# Fitting a nanobody to an archaeal RelE/StbE

The site on this archaeal mRNA interferase, RelE/StbE, poses a mixed chemical problem. Nonpolar side chains on its strands and helices lie among serines, lysines and glutamates, so a binder must cover greasy surface while leaving polar groups with partners or access to water.

Target sequence: MSYSLFISSECKKEIKKLTRKNVQLENILEKKIKDILENPTRFKPLRNELAGHYRVHIMTSFVLIFTVDLEERTVSLVHFSHHDDAYKR

Starting nanobody: QVQLVESGGGLVQAGDSLRLSCAASGLTFDDYGTGWFRQAPGREREFVASILTEDSIIYGTDSVKGRFAISRDNAKNTMYLQMNSLKPEDTAVYYCAAGDPGRYRRRKIYWGQGTQVTVSS

Folding the sequences together gives this model.
């Protein structure tokens, strides 16, 4: 049984903006999201202010940040950006 | 004041098609994470499909990929689930949901009341 997916409004706008002219990025992101839904906790957890969040790199240049609720079996995508911008604020 | 209302369910035969609708008020689907879910009796709720971008869909299992299609009509603020080649295993109450989990904010997930789909052999 796979995890349920929710995407924050901020993350949805970020994905739409960054993939608009980049079909390869969109396809790779889609495949990675499927991998996350199958086993979300195998990815690297973040610490400090982002404790409880996970990250994955996309095409070396982008970072996807998500949370996992193990009891509700839910993955929430919360941030997608170029890696230089991912940890700002 | 947010409301999601599903419709379009019913009793059909295996191999039939159905289109479910989810009409929203109090939010705009384009601004929220949205998806379709289903729950069969005695089972946990299962993720069916969600729109990632206007051109990209994430499916919950391979068994629905190629048979189900999600779409959206922004003018009507309505999301659809087209279900083709239905099987008895697709029998469930189908729910739409919209959420804004936010990076640093408490998540708020809105659920519809559900529409029953029953597929007989």
């Amino acid at each position: 049984m796979s995890y349920s997916l929710f995407i924050s409004s901020e993350c949805k706008k970020e994905i739409k903006k960054l993939t608009r002219k980049n079909v390869q990025l969109e396809n790779i992101l889609e495949k990675k999201i499927k991998d996350i839904l199958e086993n979300p906790t195998r990815f690297k957890p973040l610490r400090n202010e982002l404790a409880g969040h996970y990250r994955v790199h996309i095409m070396t240049s982008f970072v996807l940040i998500f949370t996992v609720d193990l009891e509700e079996r839910t993955v929430s995508l919360v941030h997608f950006s170029h890696h230089d911008d991912a940890y700002k604020r | 004041q947010v409301q999601l209302v599903e419709s379009g369910g019913g009793l059909v035969q295996a191999g039939d098609s159905l289109r479910l609708s989810c009409a929203a008020s109090g939010l705009t689907f384009d601004d929220y994470g949205t998806g379709w879910f289903r729950q069969a009796p005695g089972r946990e709720r299962e993720f069916v499909a969600s729109i990632l971008t206007e051109d990209s869909i994430i499916y919950g299992t391979d068994s629905v990929k190629g048979r189900f299609a999600i779409s959206r009509d922004n003018a009507k603020n309505t999301m659809y689930l087209q279900m083709n080649s239905l099987k008895p295993e697709d029998t469930a109450v189908y729910y739409c949901a919209a959420g804004d989990p936010g990076r640093y904010r408490r998540r708020k997930i809105y659920w519809g009341q559900g529409t029953q789909v029953t597929v007989s052999s």

All structures and outcomes here come from computation, with no laboratory measurement. Numbering runs sequentially along each chain and follows no antibody scheme. Residues belong to the nanobody unless marked as the target's. Each round is compared with the template, the best design so far.

## 1. D55K

What does reversing a charge at the edge of CDR2 do?

Result: D55K ranks higher and joins the template. Both side chains only graze target E26, though lysine plausibly suits that acidic neighbor better. Elsewhere, R103 gains a salt bridge to target E10.

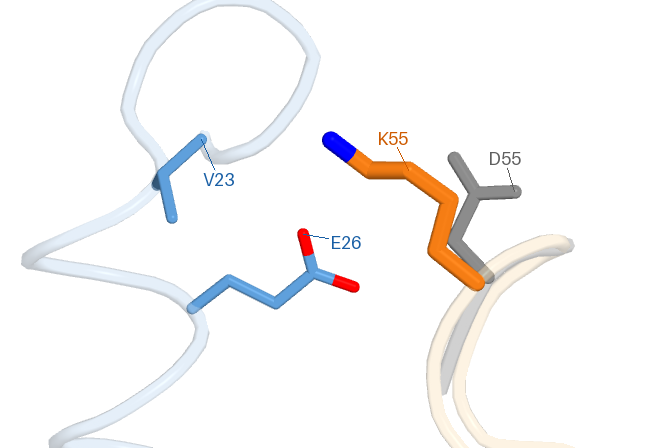
D55K is shown with the old side chain in gray, the new one in orange, and target V23 and E26 in blue. Only one of the repeated predictions is pictured each time, with dashes for its possible hydrogen bonds; only those that persist from model to model count as bonds in the text.

## 2. I51V + D100T

How does a shorter CDR2 side chain fare alongside a neutralized CDR3 acid?

Result: I51V + D100T comes out behind in the prediction. Position 51 stays in marginal contact, but T100 loses the aspartate's hydrogen bond to target S9. The pose shifts, and F29, F47 and T53 lose contacts with target K12, S4 and E26, respectively. Either substitution could be responsible.

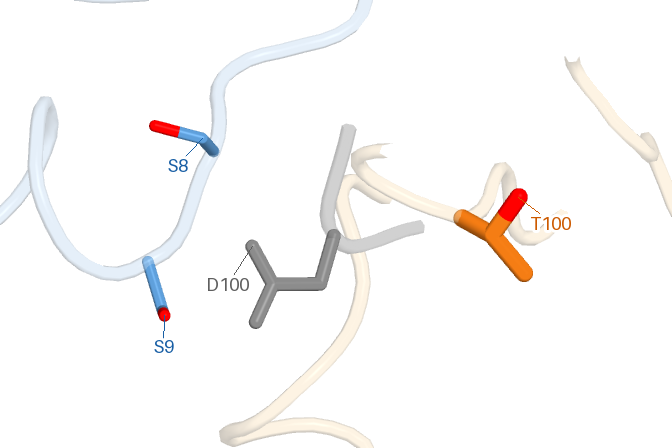
D100T is shown beside target S8 and S9.

## 3. T53S + E54D + I58Y

What if CDR2 gets two shorter polar residues and an aromatic one?

Result: T53S + E54D + I58Y ranks far lower, with no reliably placed complex. In the template, T53 hydrogen-bonds to target E26, E54 pairs with target K16, and I58 rests against target L5, E30 and I33. Tyrosine may crowd that surface, or the shorter residues may miss their partners.

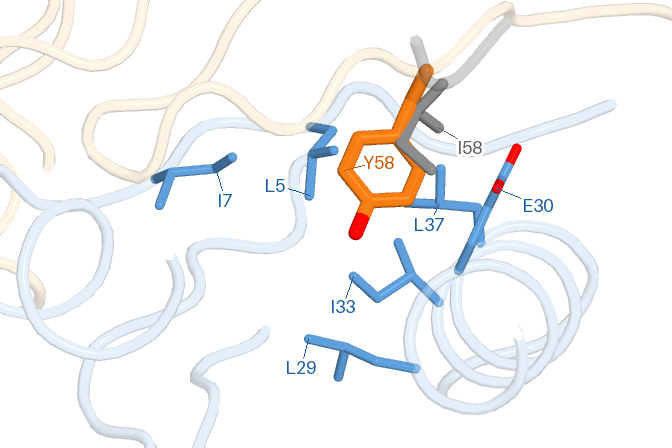
I58Y is overlaid on the earlier pose near target L5, E30 and I33.

## 4. Y32G + L52A

What follows from removing bulk in CDR1 and CDR2?

Result: Predicted binding is far weaker with Y32G + L52A, and the pose is uncertain. Alanine probably cannot fill the space L52 occupies against target I15, E30 and I33. Y32 bonds to target K12 through its backbone, which glycine could make too flexible.

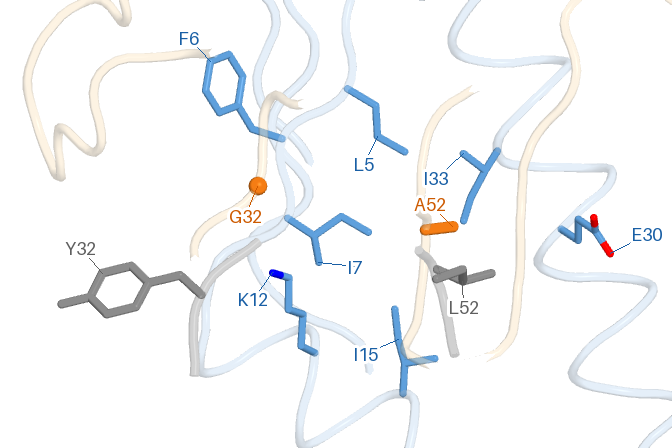
L52A and Y32G are shown with target K12, I15, E30 and I33.

## 5. G99Y

What happens when a CDR3 glycine becomes aromatic?

Result: G99Y underperforms in silico. Glycine only brushes target I7, whereas tyrosine lies against target F6 and I7. However, R103 loses its salt bridge to target E10, suggesting that the added packing has a cost elsewhere in the loop.

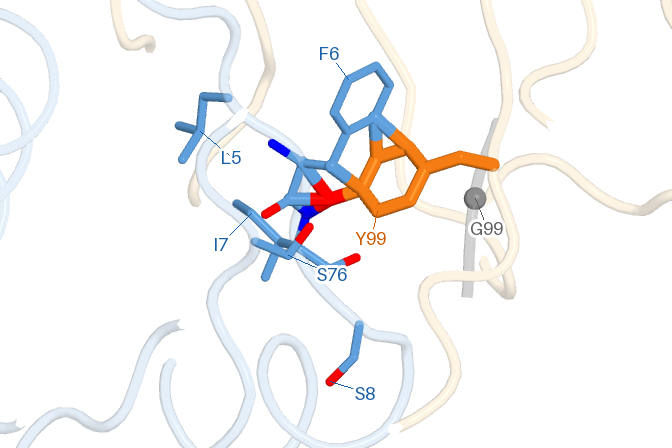
G99Y is shown near target F6, I7 and S8.

## 6. L52F + S56K + I57R

How does CDR2 respond to more bulk and positive charge?

Result: L52F + S56K + I57R falls far behind in the prediction, without a dependable pose. Positive charges might seem suited to target E26 and E30, but S56K removes the hydroxyl that bonds to the latter. Phenylalanine may also overfill leucine's place against the target helices.

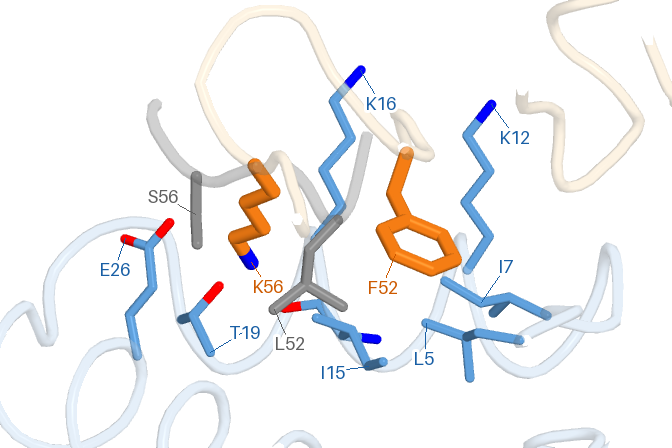
L52F and S56K are overlaid on the earlier pose near target I7, I15 and E26.

## 7. L52A + Y104F

What if position 52 shrinks while a CDR3 tyrosine loses its hydroxyl?

Result: L52A + Y104F is predicted to weaken binding greatly, and no trustworthy pose emerges. The template's Y104 contacts target L50 and H53. Because phenylalanine keeps that ring, the loss of L52's helix packing is the likelier cause, though it is not isolated.

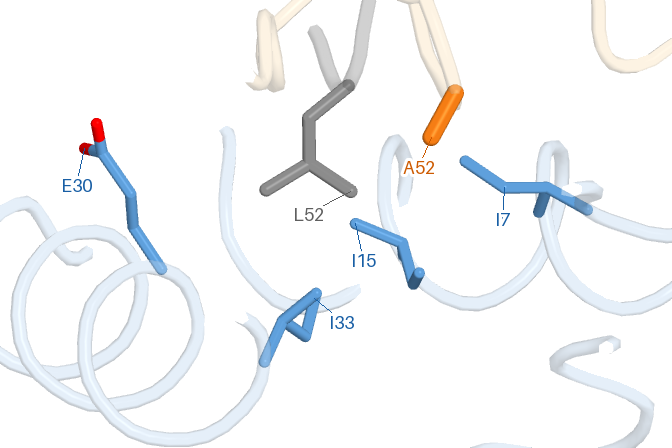
L52A is overlaid on the earlier pose among target I7, I15, E30 and I33.

## 8. L52I

Does shape matter at position 52 when size stays constant?

Result: L52I ranks lower. Isoleucine keeps target I15 and reaches target I7, but gives up target E30 and I33. Leucine, which branches farther from the backbone, appears better shaped to span the helices.

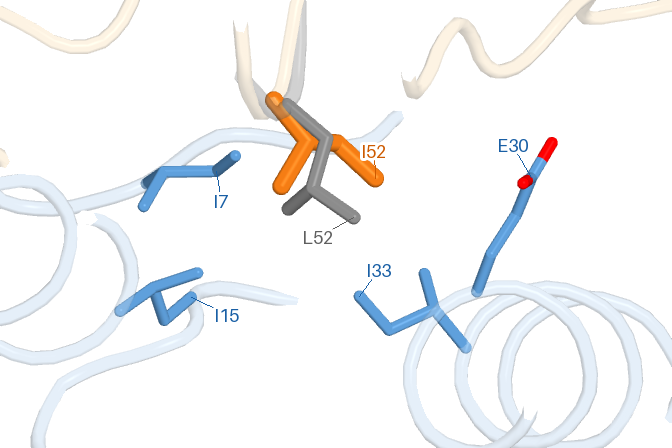
L52I is shown among target I7, I15, E30 and I33.

## 9. Y32R + L52V + Y104N

What comes of replacing two tyrosines with more polar residues and shortening L52?

Result: Y32R + L52V + Y104N underperforms heavily in silico, leaving the placement unresolved. Valine may fall short of leucine's contacts, and asparagine lacks the ring that meets target L50 and H53. Arginine also brings positive charge near target K12. These effects cannot be separated.

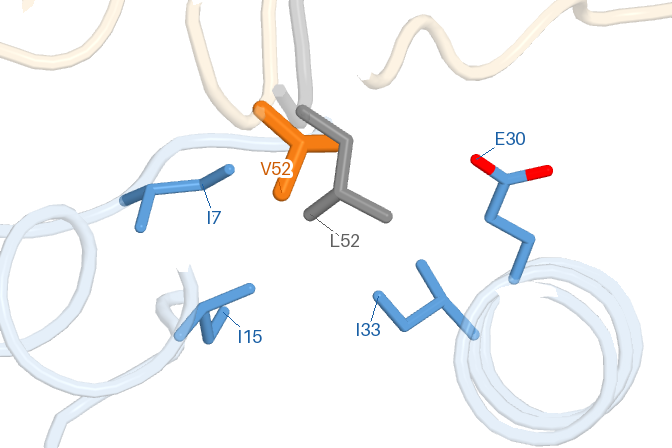
L52V is shown with target I7, I15, E30 and I33.

## 10. R103L

How much does this CDR3 charge matter?

Result: R103L ranks about level, and the template stays. Arginine's salt bridge to target E10 and hydrogen bond to target H79 give way to nonpolar contact with target V78. The exchange may be even, or neither arrangement may contribute much.

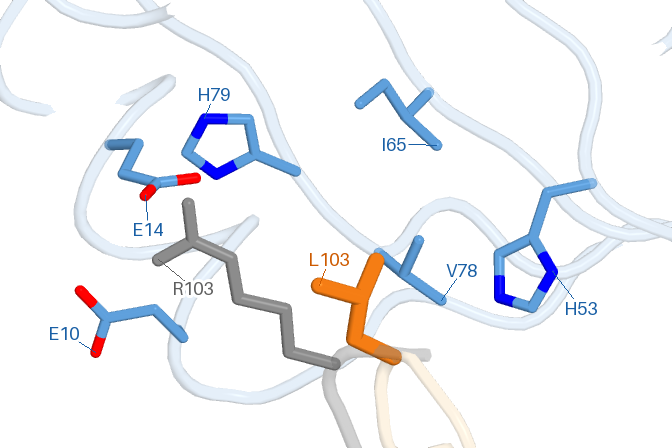
R103L is shown near target E10, V78 and H79.

## 11. F29L + I57T

What do smaller residues at the fringes of CDR1 and CDR2 do?

Result: F29L + I57T comes out ahead in the prediction, and both substitutions are kept. Position 29 loses its backbone hydrogen bond to target K12, while neighboring D30 gains a salt bridge to that lysine. Position 57 still only skims target E30. The new ion pair may help, but neither substitution is tested alone.

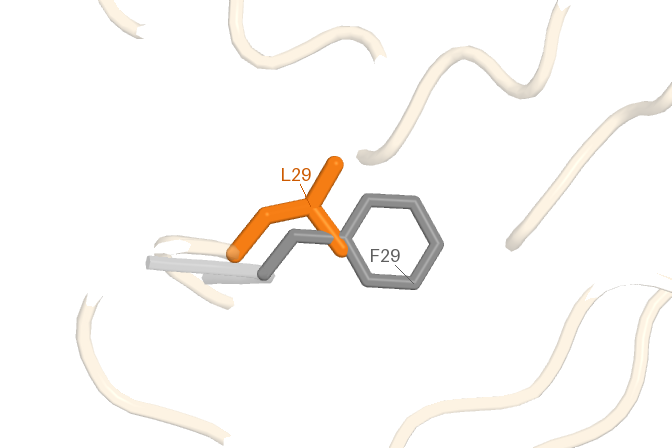
F29L is shown with no target residue close enough to draw.

## 12. G99Y + R106P + K108R

How does Y99 fare with two substitutions farther along CDR3?

Result: G99Y + R106P + K108R gives weaker predicted binding. Y99 covers target F6 and I7 and hydrogen-bonds to the latter's backbone. P106 grazes target S76, position 108 stays out of steady contact, and L52 and Y104 gain contacts. These gains do not explain the decline.

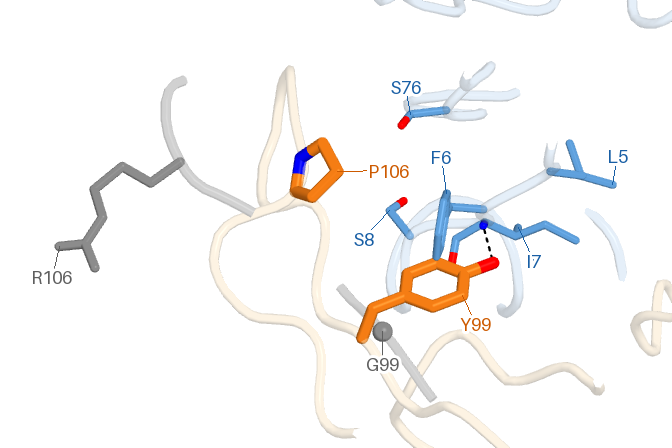
G99Y and R106P are shown with target F6, I7 and S76.

## 13. G99Y + P101E + R107F

How does Y99 fare with a new acid and another ring in CDR3?

Result: G99Y + P101E + R107F outperforms the template in silico and replaces it. Where R107 only brushes target T74 and S76, F107 spreads over target F6, I7, S8, S76 and V78. That is largely the surface P101 covers in the old template, and E101 hardly engages it. Y99 also meets target F6 and I7.

Replacing proline may make room for phenylalanine. The combined packing seems to outweigh the loss of D30's salt bridge to target K12 and G33's backbone hydrogen bond to target I7.

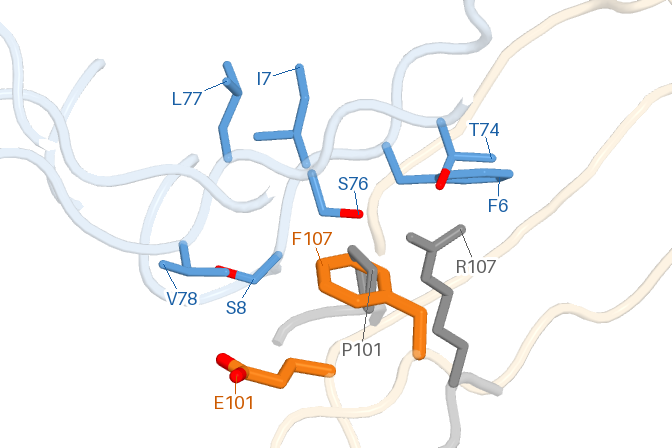
R107F and P101E are shown with target F6, I7, S8, S76 and V78.

## 14. Y59F + F107R

What if arginine returns to position 107 while Y59 loses its hydroxyl?

Result: Y59F + F107R ranks lower. Arginine touches target F6 and hydrogen-bonds to target S76, but covers less of the strands. New polar contacts from D30 and G60 apparently do not compensate. Position 59 has no steady contact either way, which points to F107R as the probable cause.

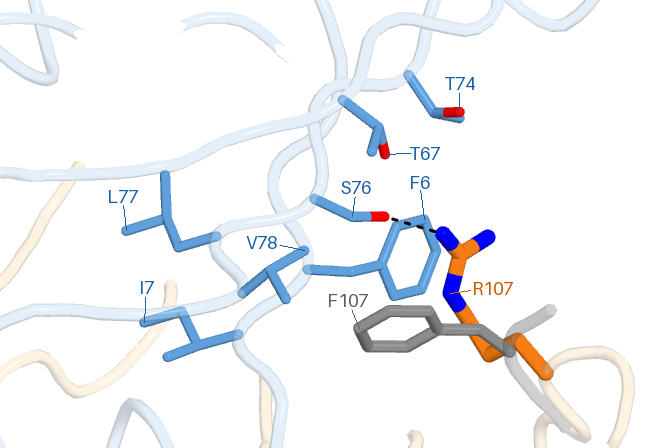
F107R is shown near target F6, I7, S76 and V78.

## 15. R106P

Can a CDR3 residue without steady target contact affect the interface?

Result: R106P is predicted to weaken binding sharply. Proline makes no steady contact either, yet D100 loses its packing and backbone-directed hydrogen bond to target S9, and F107 loses target I7. D30 does gain a salt bridge to target K16. Proline's restricted backbone probably distorts CDR3, which may also bear on round 12.

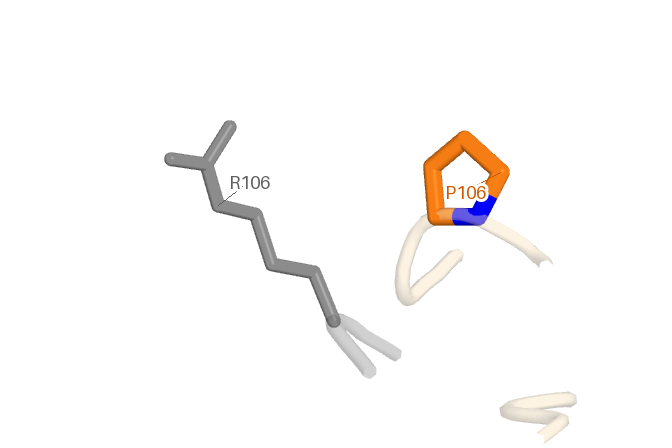
R106P is shown with the old binder laid onto the new pose and no target residue close enough to draw.

## 16. G33N + F107D

What happens with an amide at CDR1 position 33 and an acid at 107?

Result: G33N + F107D ranks far lower, with no credible pose. Aspartate puts charge where phenylalanine covers a largely nonpolar patch, and shedding its water would be costly. Asparagine may also crowd target I7, which G33 lightly touches.

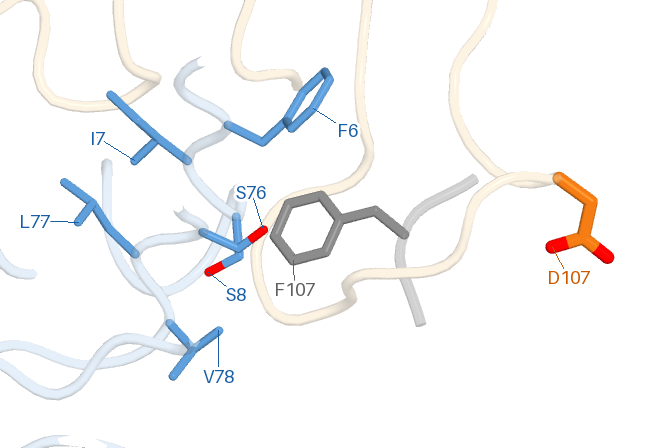
F107D is overlaid on the earlier pose near target F6, I7, S76 and V78.

## The final template and what the target wants

The best design comes from round 13 and ranks far above the start, with a confidently predicted interface. It carries F29L + D55K + I57T + G99Y + P101E + R107F.

Final sequence: QVQLVESGGGLVQAGDSLRLSCAASGLTLDDYGTGWFRQAPGREREFVASILTEKSTIYGTDSVKGRFAISRDNAKNTMYLQMNSLKPEDTAVYYCAAYDEGRYRRFKIYWGQGTQVTVSS

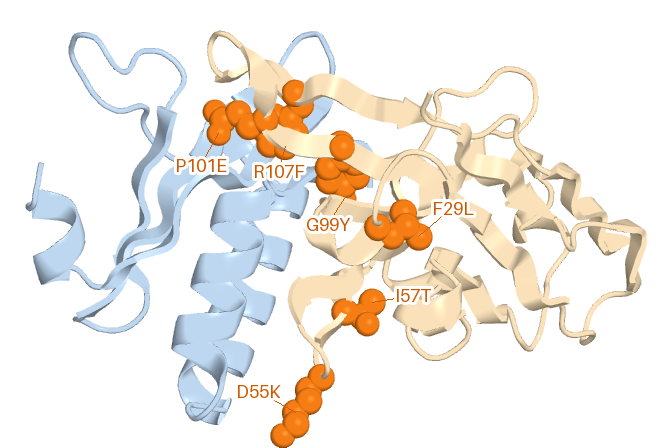
The final complex is shown with the target in pale blue, the binder in pale orange, and side chains that differ from the start as orange spheres.

The predictions favor two areas of close nonpolar fit. Against the target helices, leucine is the best residue tried at 52, spanning target I15, E30 and I33 with aliphatic I58 beside it. On the strands around target F6 and I7, they favor aromatic Y99 and F107 together with E101, although Y99 alone ranks lower. F37, F47 and I109 extend this packing.

Small polar side chains complete the modelled interface: T53, S56 and D100 hydrogen-bond to target E26, E30 and S9, respectively. Framework D62 pairs with target K34, and Y32's backbone bonds to target K12. Lysine is favored over aspartate at 55, while 103 accepts arginine or leucine.

The predictions argue against shrinking or reshaping L52, placing charge at 107 and putting proline at 106. Added bulk at 52 or 58 also looks unfavorable, though it is tested only in combinations.